The target was a DUF2271 domain-containing protein from Pseudomonadota: MKLITSGLMAVATFASFAQVQAADLSVSIEIPELDVAEYHKPYVAVWIEDDRNQVVSNLAVWYDVDMRNAEGEKWLKDMRQWWRRSGRSLEMPVDGVSGATYGPGAYELEFTPGKAPLADLKPGDYRLRVEAAREVGGRELINIPFSWPQSSEKKLEEQGSSELGAIELTIKP

The starting design was a 66-residue minibinder: QHHAAARILRRIIALLERMLERLERRFENADDGGGDDDDDEADDELDFRIRRMIRYLERLLRQAQQ

Predicted starting complex, target first:
């Protein structure tokens, strides 16, 4: 039995939409170009929390995953919120979530609810969290509240101020 | 000379490590996950800054030992 993320709440009307249409959740992450004396690519974590601050899904964790002897794991705890809320309990690397670090640019990630790494989301209020930490640099946490499900395309955006640029969340029904 | 600088750096690092241990114990005592977001973020930022300082001083210590 496929548990329809939204269709169960809207039995007559939404059941047919939930069964025949794939929902997409995409995240665009901008890593800004910084004019600093010593530049390092940031570690970045992207995850979703429910309205009780429980981590529902880890979507991406970009770190020095290929460093010898897993030395890159030493700095995962610099992503303080991510580390305390889920990272310290994970066995890294996590397939489909872990990846390398990236330089300046904009990167788009796409997810399908119910397909790893994105869980089936029950109707409710959530937050997309994006946290960056950079060696010889700073730390930034961006928070985008959103409701699930959406009956039409929804775009939500926040602008970072230091370690992150623009972050955009797009939800397609 | 470089021996004296290294000794001073080791003492400062040890102090910062004790501060970090105190802060980490506060996290453990509040480890229900549902604490006040404002307090958690402030403690997270302090933890981050202390870790950065320790790493910077460790770089200086390595230089002083050459």

The site was rich in positive charge. On the target, helices presented Trp75, Lys77, Asp78, Arg80, Gln81, Arg84, Arg85 and Arg88, and neighboring strands added Arg127, Gly137, Gly138 and Arg139. The binder met this surface with two helices, mainly the second, and paired many of the arginines with acidic side chains. All structures and binding outcomes here were estimated computationally, and none was measured. Each variant was made from, and compared with, the best design up to that point, called the working design. Changes always refer to the binder.

The first variant combined p.Phe27Ile, p.Glu45Gln and p.Phe48Met. In the binder's first helix, Phe27 had rested against target Arg84. In the second, Glu45 had formed a salt bridge with target Arg139, and Phe48 had lain across target Asp78, Gly138 and Arg139. The variant was predicted to bind more weakly and was dropped. No reliable pose emerged. Losing flat aromatic surfaces may have mattered, but the changes could not be judged separately.

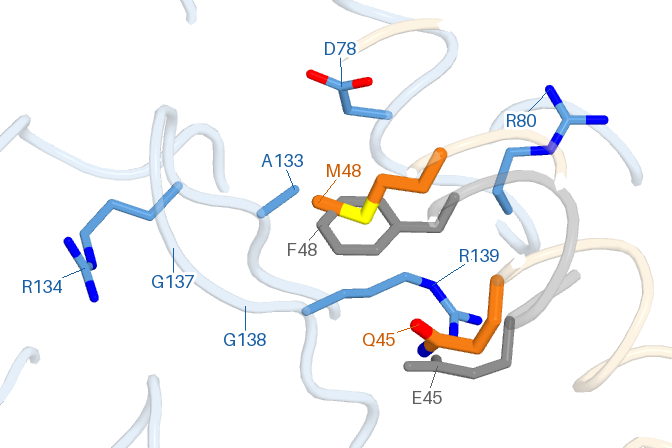
Binder changes p.Phe48Met and p.Glu45Gln near target Asp78, Gly138 and Arg139, with old side chains in gray, new ones in orange and target residues in blue. In every panel, a dashed line is a polar contact in that particular model; the text goes by what most predictions agree on, which may be fewer bonds.

Next came p.Gly33Arg, p.Phe48Leu and p.Arg55Leu. Binder Gly33, in the first helix, had only grazed target Asn53. Phe48 had covered the target patch around Gly138, while Arg55, in the second helix, had leaned on target Trp75 and paired with Asp78. The modelled interaction got much weaker, and the variant could not be placed with confidence. Leucine keeps hydrophobicity but offers neither a ring nor a charge, which may have been costly at either position.

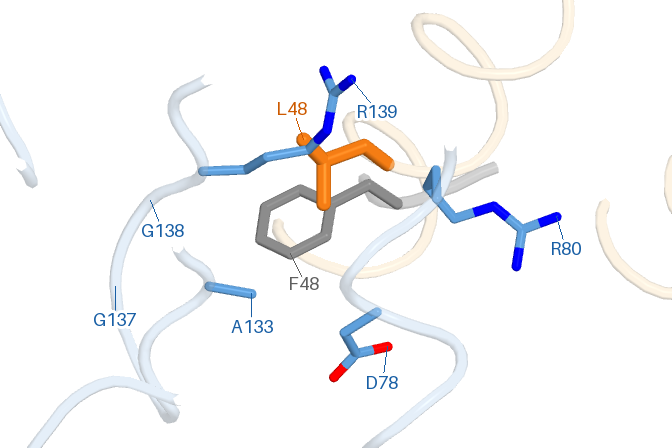
The p.Phe48Leu change beside target Asp78, Gly138 and Arg139.

A variant confined to the second helix carried p.Asp44Tyr, p.Asp47Glu and p.Phe48Thr. Binder Asp44 had bridged to target Arg80 and Arg84 and hydrogen-bonded to Gln81. Binder Asp47 had also paired with Arg80, and Phe48 had reached the target's strand at Gly138. The set was predicted to be strongly deleterious, with no dependable pose. Possibly tyrosine crowded the arginines, or threonine was too small to replace the ring.

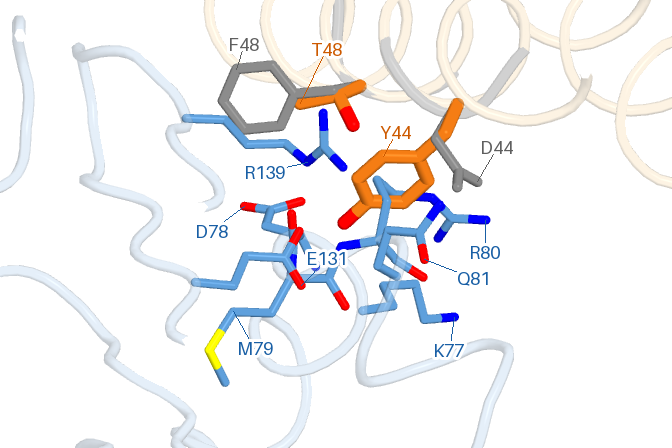
The p.Asp44Tyr and p.Phe48Thr changes, laid onto the earlier design's pose, near target Asp78, Arg80, Gln81 and Arg139.

The change p.Arg55His stood alone, replacing the binder arginine that touched target Trp75 and Asp78. It was predicted to be neutral and was not kept. Histidine stayed against Trp75 but lost the salt bridge, suggesting that this charge pair was dispensable when a ring preserved the packing.

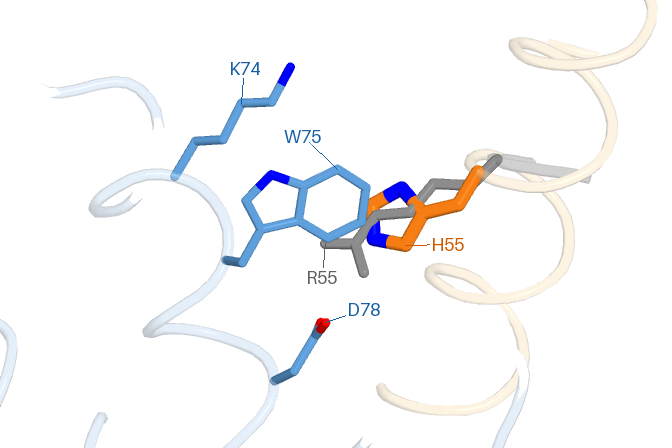
The p.Arg55His change with target Lys74, Trp75 and Asp78.

With p.Phe27Tyr, a hydroxyl was added to the binder ring lying on target Arg84. Predicted binding stayed about the same, and phenylalanine remained. Tyrosine made the same contact, as expected of a similar ring, while binder Glu24 lost its salt bridge to target Arg80 at no evident net cost.

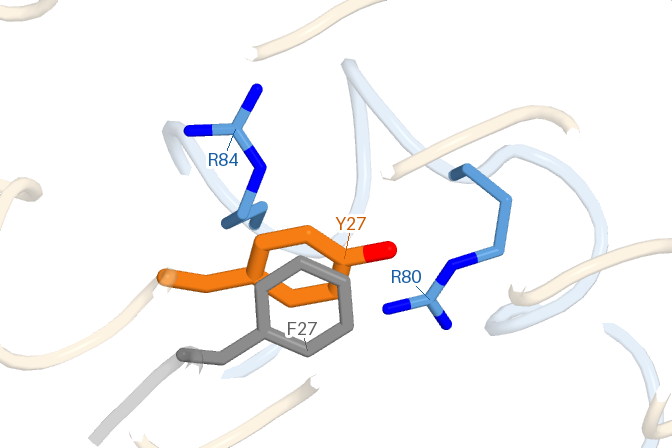
The p.Phe27Tyr change next to target Arg80 and Arg84.

Another variant joined p.Phe27Ile, p.Asp31Phe and p.Arg51Lys. In the first helix, Phe27 had contacted target Arg84 and Asp31 had paired with target Arg88. In the second, Arg51 had pressed on target Lys77, close to the like charges of that lysine and Arg80. The combination was predicted to bind far more weakly, and its placement was uncertain. Removing an acid from so basic a site was one plausible cause, though no single change could be blamed.

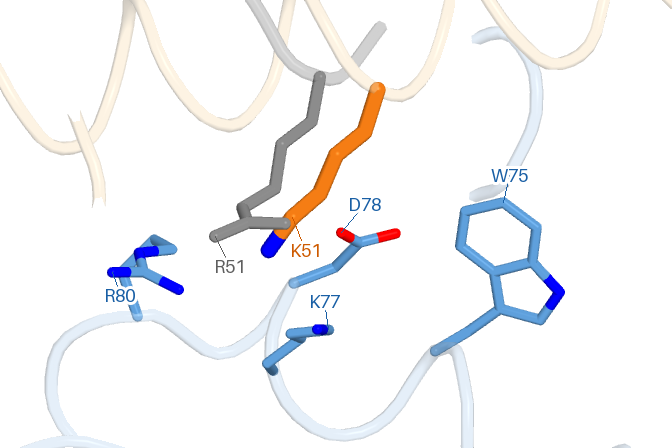
The p.Arg51Lys change among target Trp75, Lys77, Asp78 and Arg80.

In p.Asp47Ile, a hydrophobic side chain replaced a binder acid that had both touched and paired with target Arg80. This was predicted to be harmless, without a gain that would justify keeping it. Isoleucine still lay against Arg80, although binder Glu24 also lost its bridge to that residue. Binder Arg51 moved away from the Arg80 charge, paired with target Asp78 and hydrogen-bonded to the backbone of target Lys74. These gains may have offset the losses.

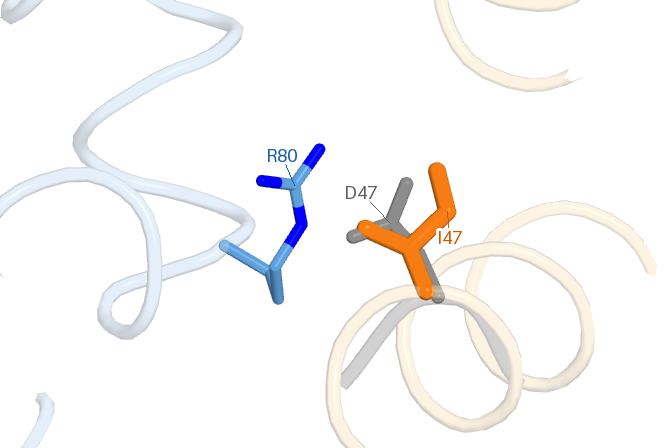
The p.Asp47Ile change against target Arg80.

The changes p.Ala5Leu, p.Phe27Gln and p.Asp44Asn were then made together. Binder Ala5 had no lasting target contact, Phe27 had rested on target Arg84, and Asp44 had engaged target Arg80, Gln81 and Arg84. The variant was predicted to bind much more tightly, and it became the working design.

Leu5 remained off the interface. Gln27 kept the packing on Arg84 and added a hydrogen bond to Arg80. Asn44 gave up its salt bridges but hydrogen-bonded to Gln81 and Arg84 and nestled against target Arg80 and Arg139. Elsewhere, binder Glu28 met target Arg88, binder Asp31 settled on Arg84, and the backbone of binder Gly35 bonded to target Asn53. Amides can accept hydrogen bonds from arginine with a smaller desolvation cost than acids pay, which may explain the improvement. The credit nevertheless belonged to the set, since none of its changes was tested alone.

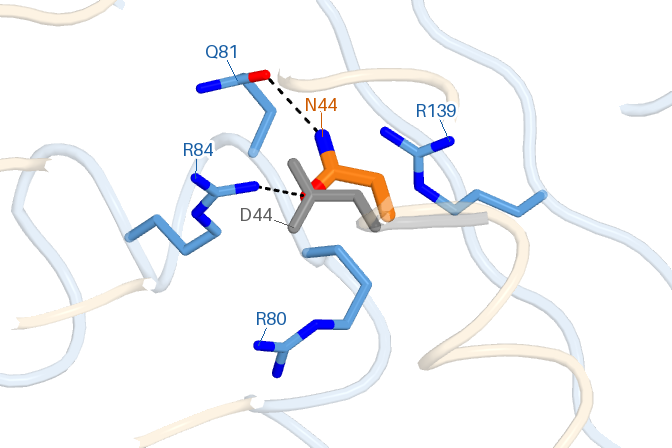
The p.Asp44Asn change among target Arg80, Gln81, Arg84 and Arg139.

On this background, p.Glu45Ala removed the binder acid paired with target Arg139. The modelled interaction was essentially unchanged, so glutamate stayed. Alanine made no persistent contact, while binder Arg52 came to lie on target Gly137. The salt bridge apparently contributed little, as is common for charge pairs exposed to water.

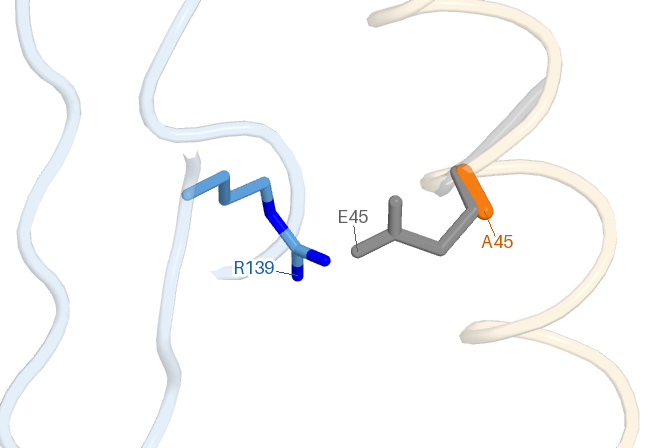
The p.Glu45Ala change opposite target Arg139.

Charges were altered by p.Gln27Glu, p.Phe48Arg and p.Arg55Asp. Binder Gln27 had contacted target Arg80 and Arg84, Phe48 had spanned target Asp78, Gly138 and Arg139, and Arg55 had touched target Trp75 and Asp78. Together they were predicted to be very harmful, and no convincing pose was found. Repulsion was a possible reason, since Arg48 would face the target's Arg139 and Asp55 its Asp78.

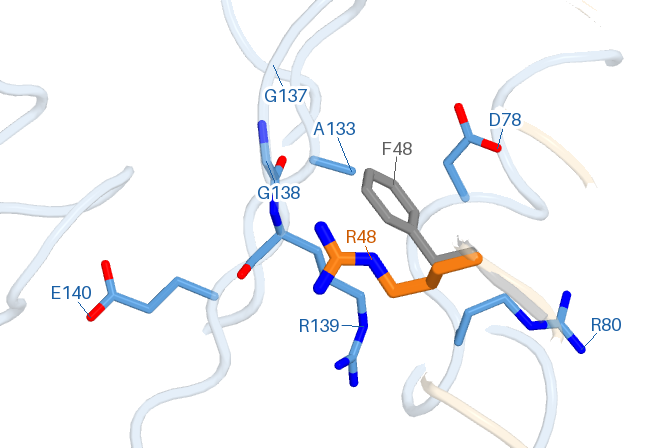
The p.Phe48Arg change, laid onto the earlier design's pose, near target Asp78, Arg80, Gly138 and Arg139.

The following variant held p.Asp31Leu, p.Arg52Ile and p.Arg55Glu. Binder Asp31 now paired with target Arg84, Arg52 in the second helix hydrogen-bonded to the backbone of target Gly137, and Arg55 bridged to target Asp78. Predicted binding was far weaker, and the pose was unresolved. None of the replacements could reproduce those polar contacts, and Glu55 would bring a like charge toward Asp78, so several losses may have added up.

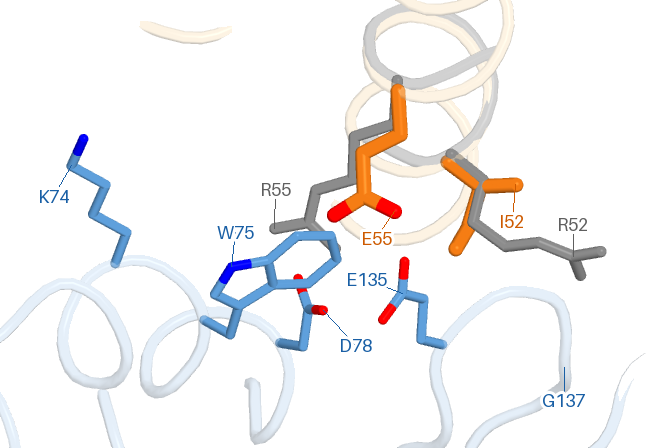
The p.Arg55Glu and p.Arg52Ile changes, laid onto the earlier design's pose, near target Trp75, Asp78, Glu135 and Gly137.

Then p.Gly33Gln, p.Asn44Leu and p.Arg55Val were combined. Binder Gly33 had brushed target Gln54, Asn44 had hydrogen-bonded to target Gln81 and Arg84, and Arg55 had contacted target Trp75 and Asp78. The modelled interaction weakened sharply. Neither Gln33 nor Val55 held a target contact, and Leu44 touched Arg80 and Gln81 without hydrogen bonding. Binder Gln27, Gly35 and Asp40 also lost contacts. New bonds from binder Asp37 to target Gln81 and binder Arg52 to target Asp78 apparently could not make up for the disrupted polar network and the lost Trp75 packing.

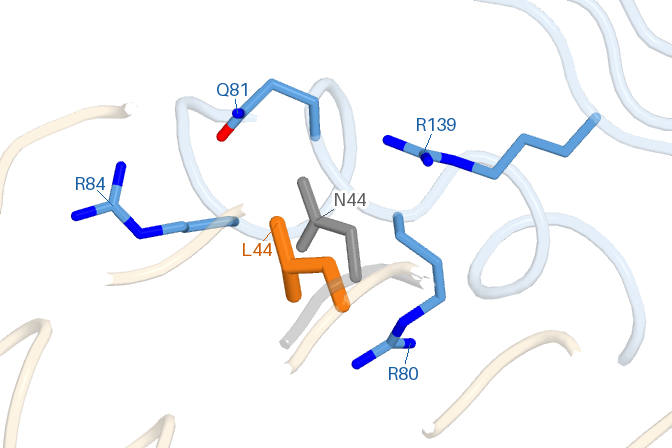
The p.Asn44Leu change among target Arg80, Gln81, Arg84 and Arg139.

The single change p.Phe48Lys replaced the binder ring covering target Asp78, Gly138 and Arg139. It was predicted to be strongly deleterious and left no trustworthy pose. Here the effect could be assigned to one position. Glycine leaves the target's backbone open to a flat ring, and a flexible lysine probably covered it poorly while bringing positive charge near Arg139.

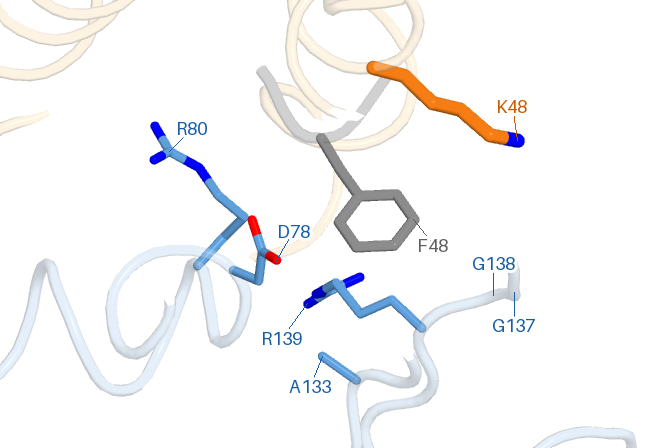
The p.Phe48Lys change facing target Asp78, Gly138 and Arg139.

At the same position, p.Phe48Trp put a larger ring on that patch. The variant was predicted to bind more weakly, though the loss was smaller than with lysine. Tryptophan lay on target Gly137, Gly138 and Arg139 but no longer on Asp78, and binder Asn44 lost touch with Arg139. Size and shape thus seemed to matter as well as aromaticity, and phenylalanine was retained.

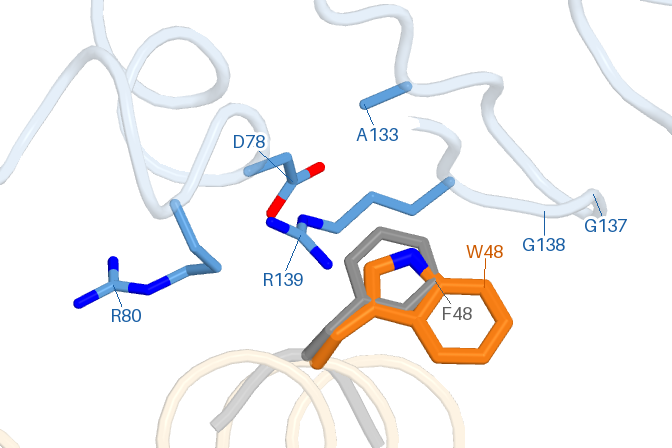
The p.Phe48Trp change beside target Asp78, Gly137, Gly138 and Arg139.

With p.Asp40Ser, a well-connected residue of the second helix was shortened. Binder Asp40 had hydrogen-bonded to target Gln81 and paired with target Arg84 and Arg85. The change was predicted to be neutral and was set aside. Serine only skimmed Gln81 and Arg84, and binder Gly35 lost its bond to target Asn53. A new salt bridge from binder Asp32 to target Arg88 may have compensated.

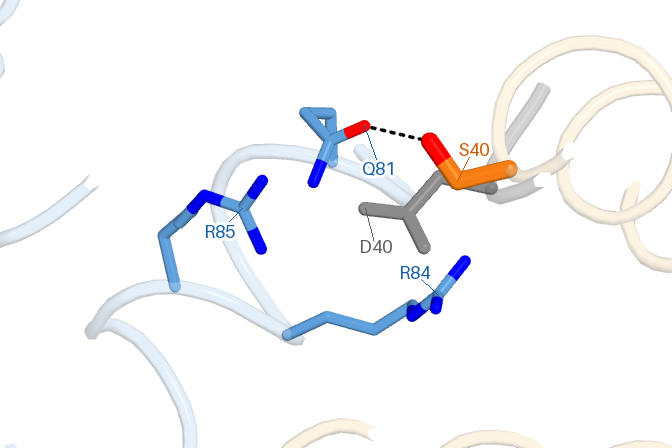
The p.Asp40Ser change near target Gln81, Arg84 and Arg85.

The same aspartate, with its contacts to target Gln81, Arg84 and Arg85, was replaced in p.Asp40Gln. Predicted binding hardly moved, and aspartate stayed. Glutamine hydrogen-bonded to Gln81 and Arg85 and rested on Arg84. Together with the serine result, this suggested that the position did not need a charge.

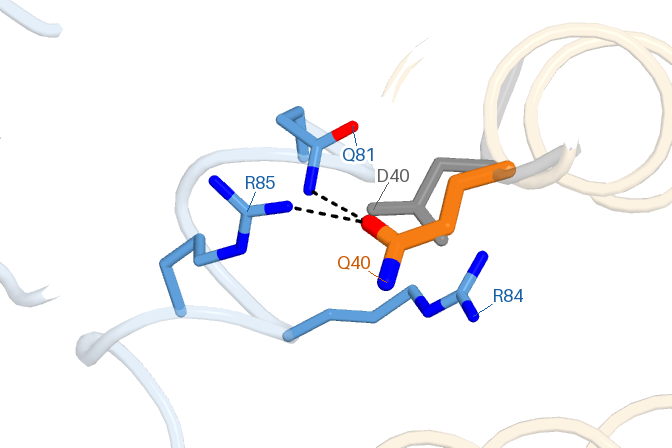
The p.Asp40Gln change near target Gln81, Arg84 and Arg85.

The change p.Arg55His was revisited on the current working design, where binder Arg55 still contacted target Trp75 and Asp78. This time the modelled interaction got stronger, and the change was carried forward. Histidine kept the Trp75 packing and also touched and hydrogen-bonded to target Glu135, while binder Arg52 took over the salt bridge to Asp78. Neither gain had appeared in the earlier histidine variant, which probably explained why the same change fared differently on the two backgrounds.

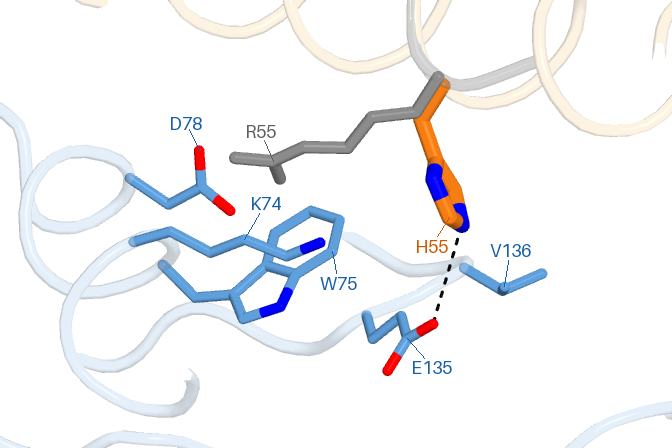
The p.Arg55His change with target Trp75, Asp78 and Glu135.

In p.Glu45Gln, an amide replaced the binder acid that bridged to target Arg139. It was predicted to be harmless but no better, and was not adopted. Glutamine made only a glancing contact with Arg139. As with alanine, the salt bridge seemed expendable.

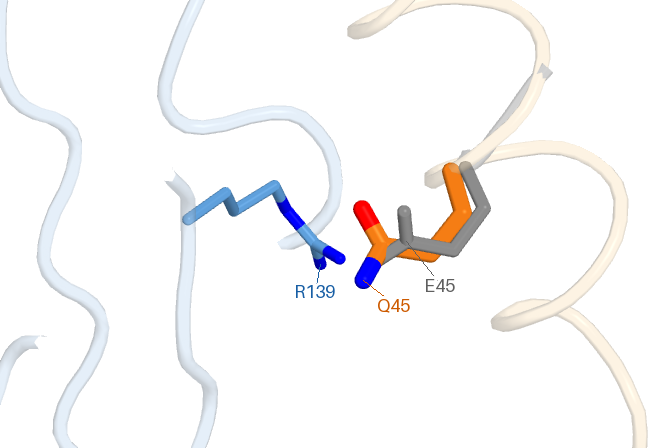
The p.Glu45Gln change opposite target Arg139.

The best design overall carried p.Ala5Leu, p.Phe27Gln, p.Asp44Asn and p.Arg55His. It had a confidently modelled interface and was predicted to bind much more tightly than the starting design.

Its sequence was: QHHALARILRRIIALLERMLERLERRQENADDGGGDDDDDEADNELDFRIRRMIHYLERLLRQAQQ

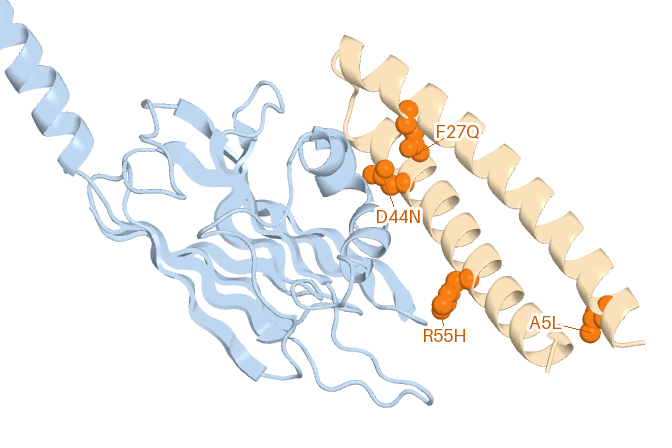
The whole final complex, with the target in pale blue, the binder in pale orange and the side chains that differ from the start as orange spheres.

For this target, the predictions favored phenylalanine at binder position 48, lying over the target's Asp78 and Gly137 to Arg139. They favored amides at binder positions 27 and 44, hydrogen bonding into target Arg80, Gln81 and Arg84, although that evidence came from a combined change. At binder position 55 they favored histidine against target Trp75 and Glu135, with binder Arg52 pairing with target Asp78. Acidic side chains complemented the surrounding arginines, yet those at binder positions 40, 45 and 47 could each be replaced with little predicted effect.

The clearest things to avoid were lysine and, to a lesser degree, tryptophan at binder position 48. With less certainty, because they were tested only in combination, the predictions also disfavored other replacements there, isoleucine at 27, hydrophobic residues at 31 or 44, and aliphatic or acidic residues at 55. Overall, they favored a well-fitted ring and well-placed hydrogen bonds over pairing every target charge.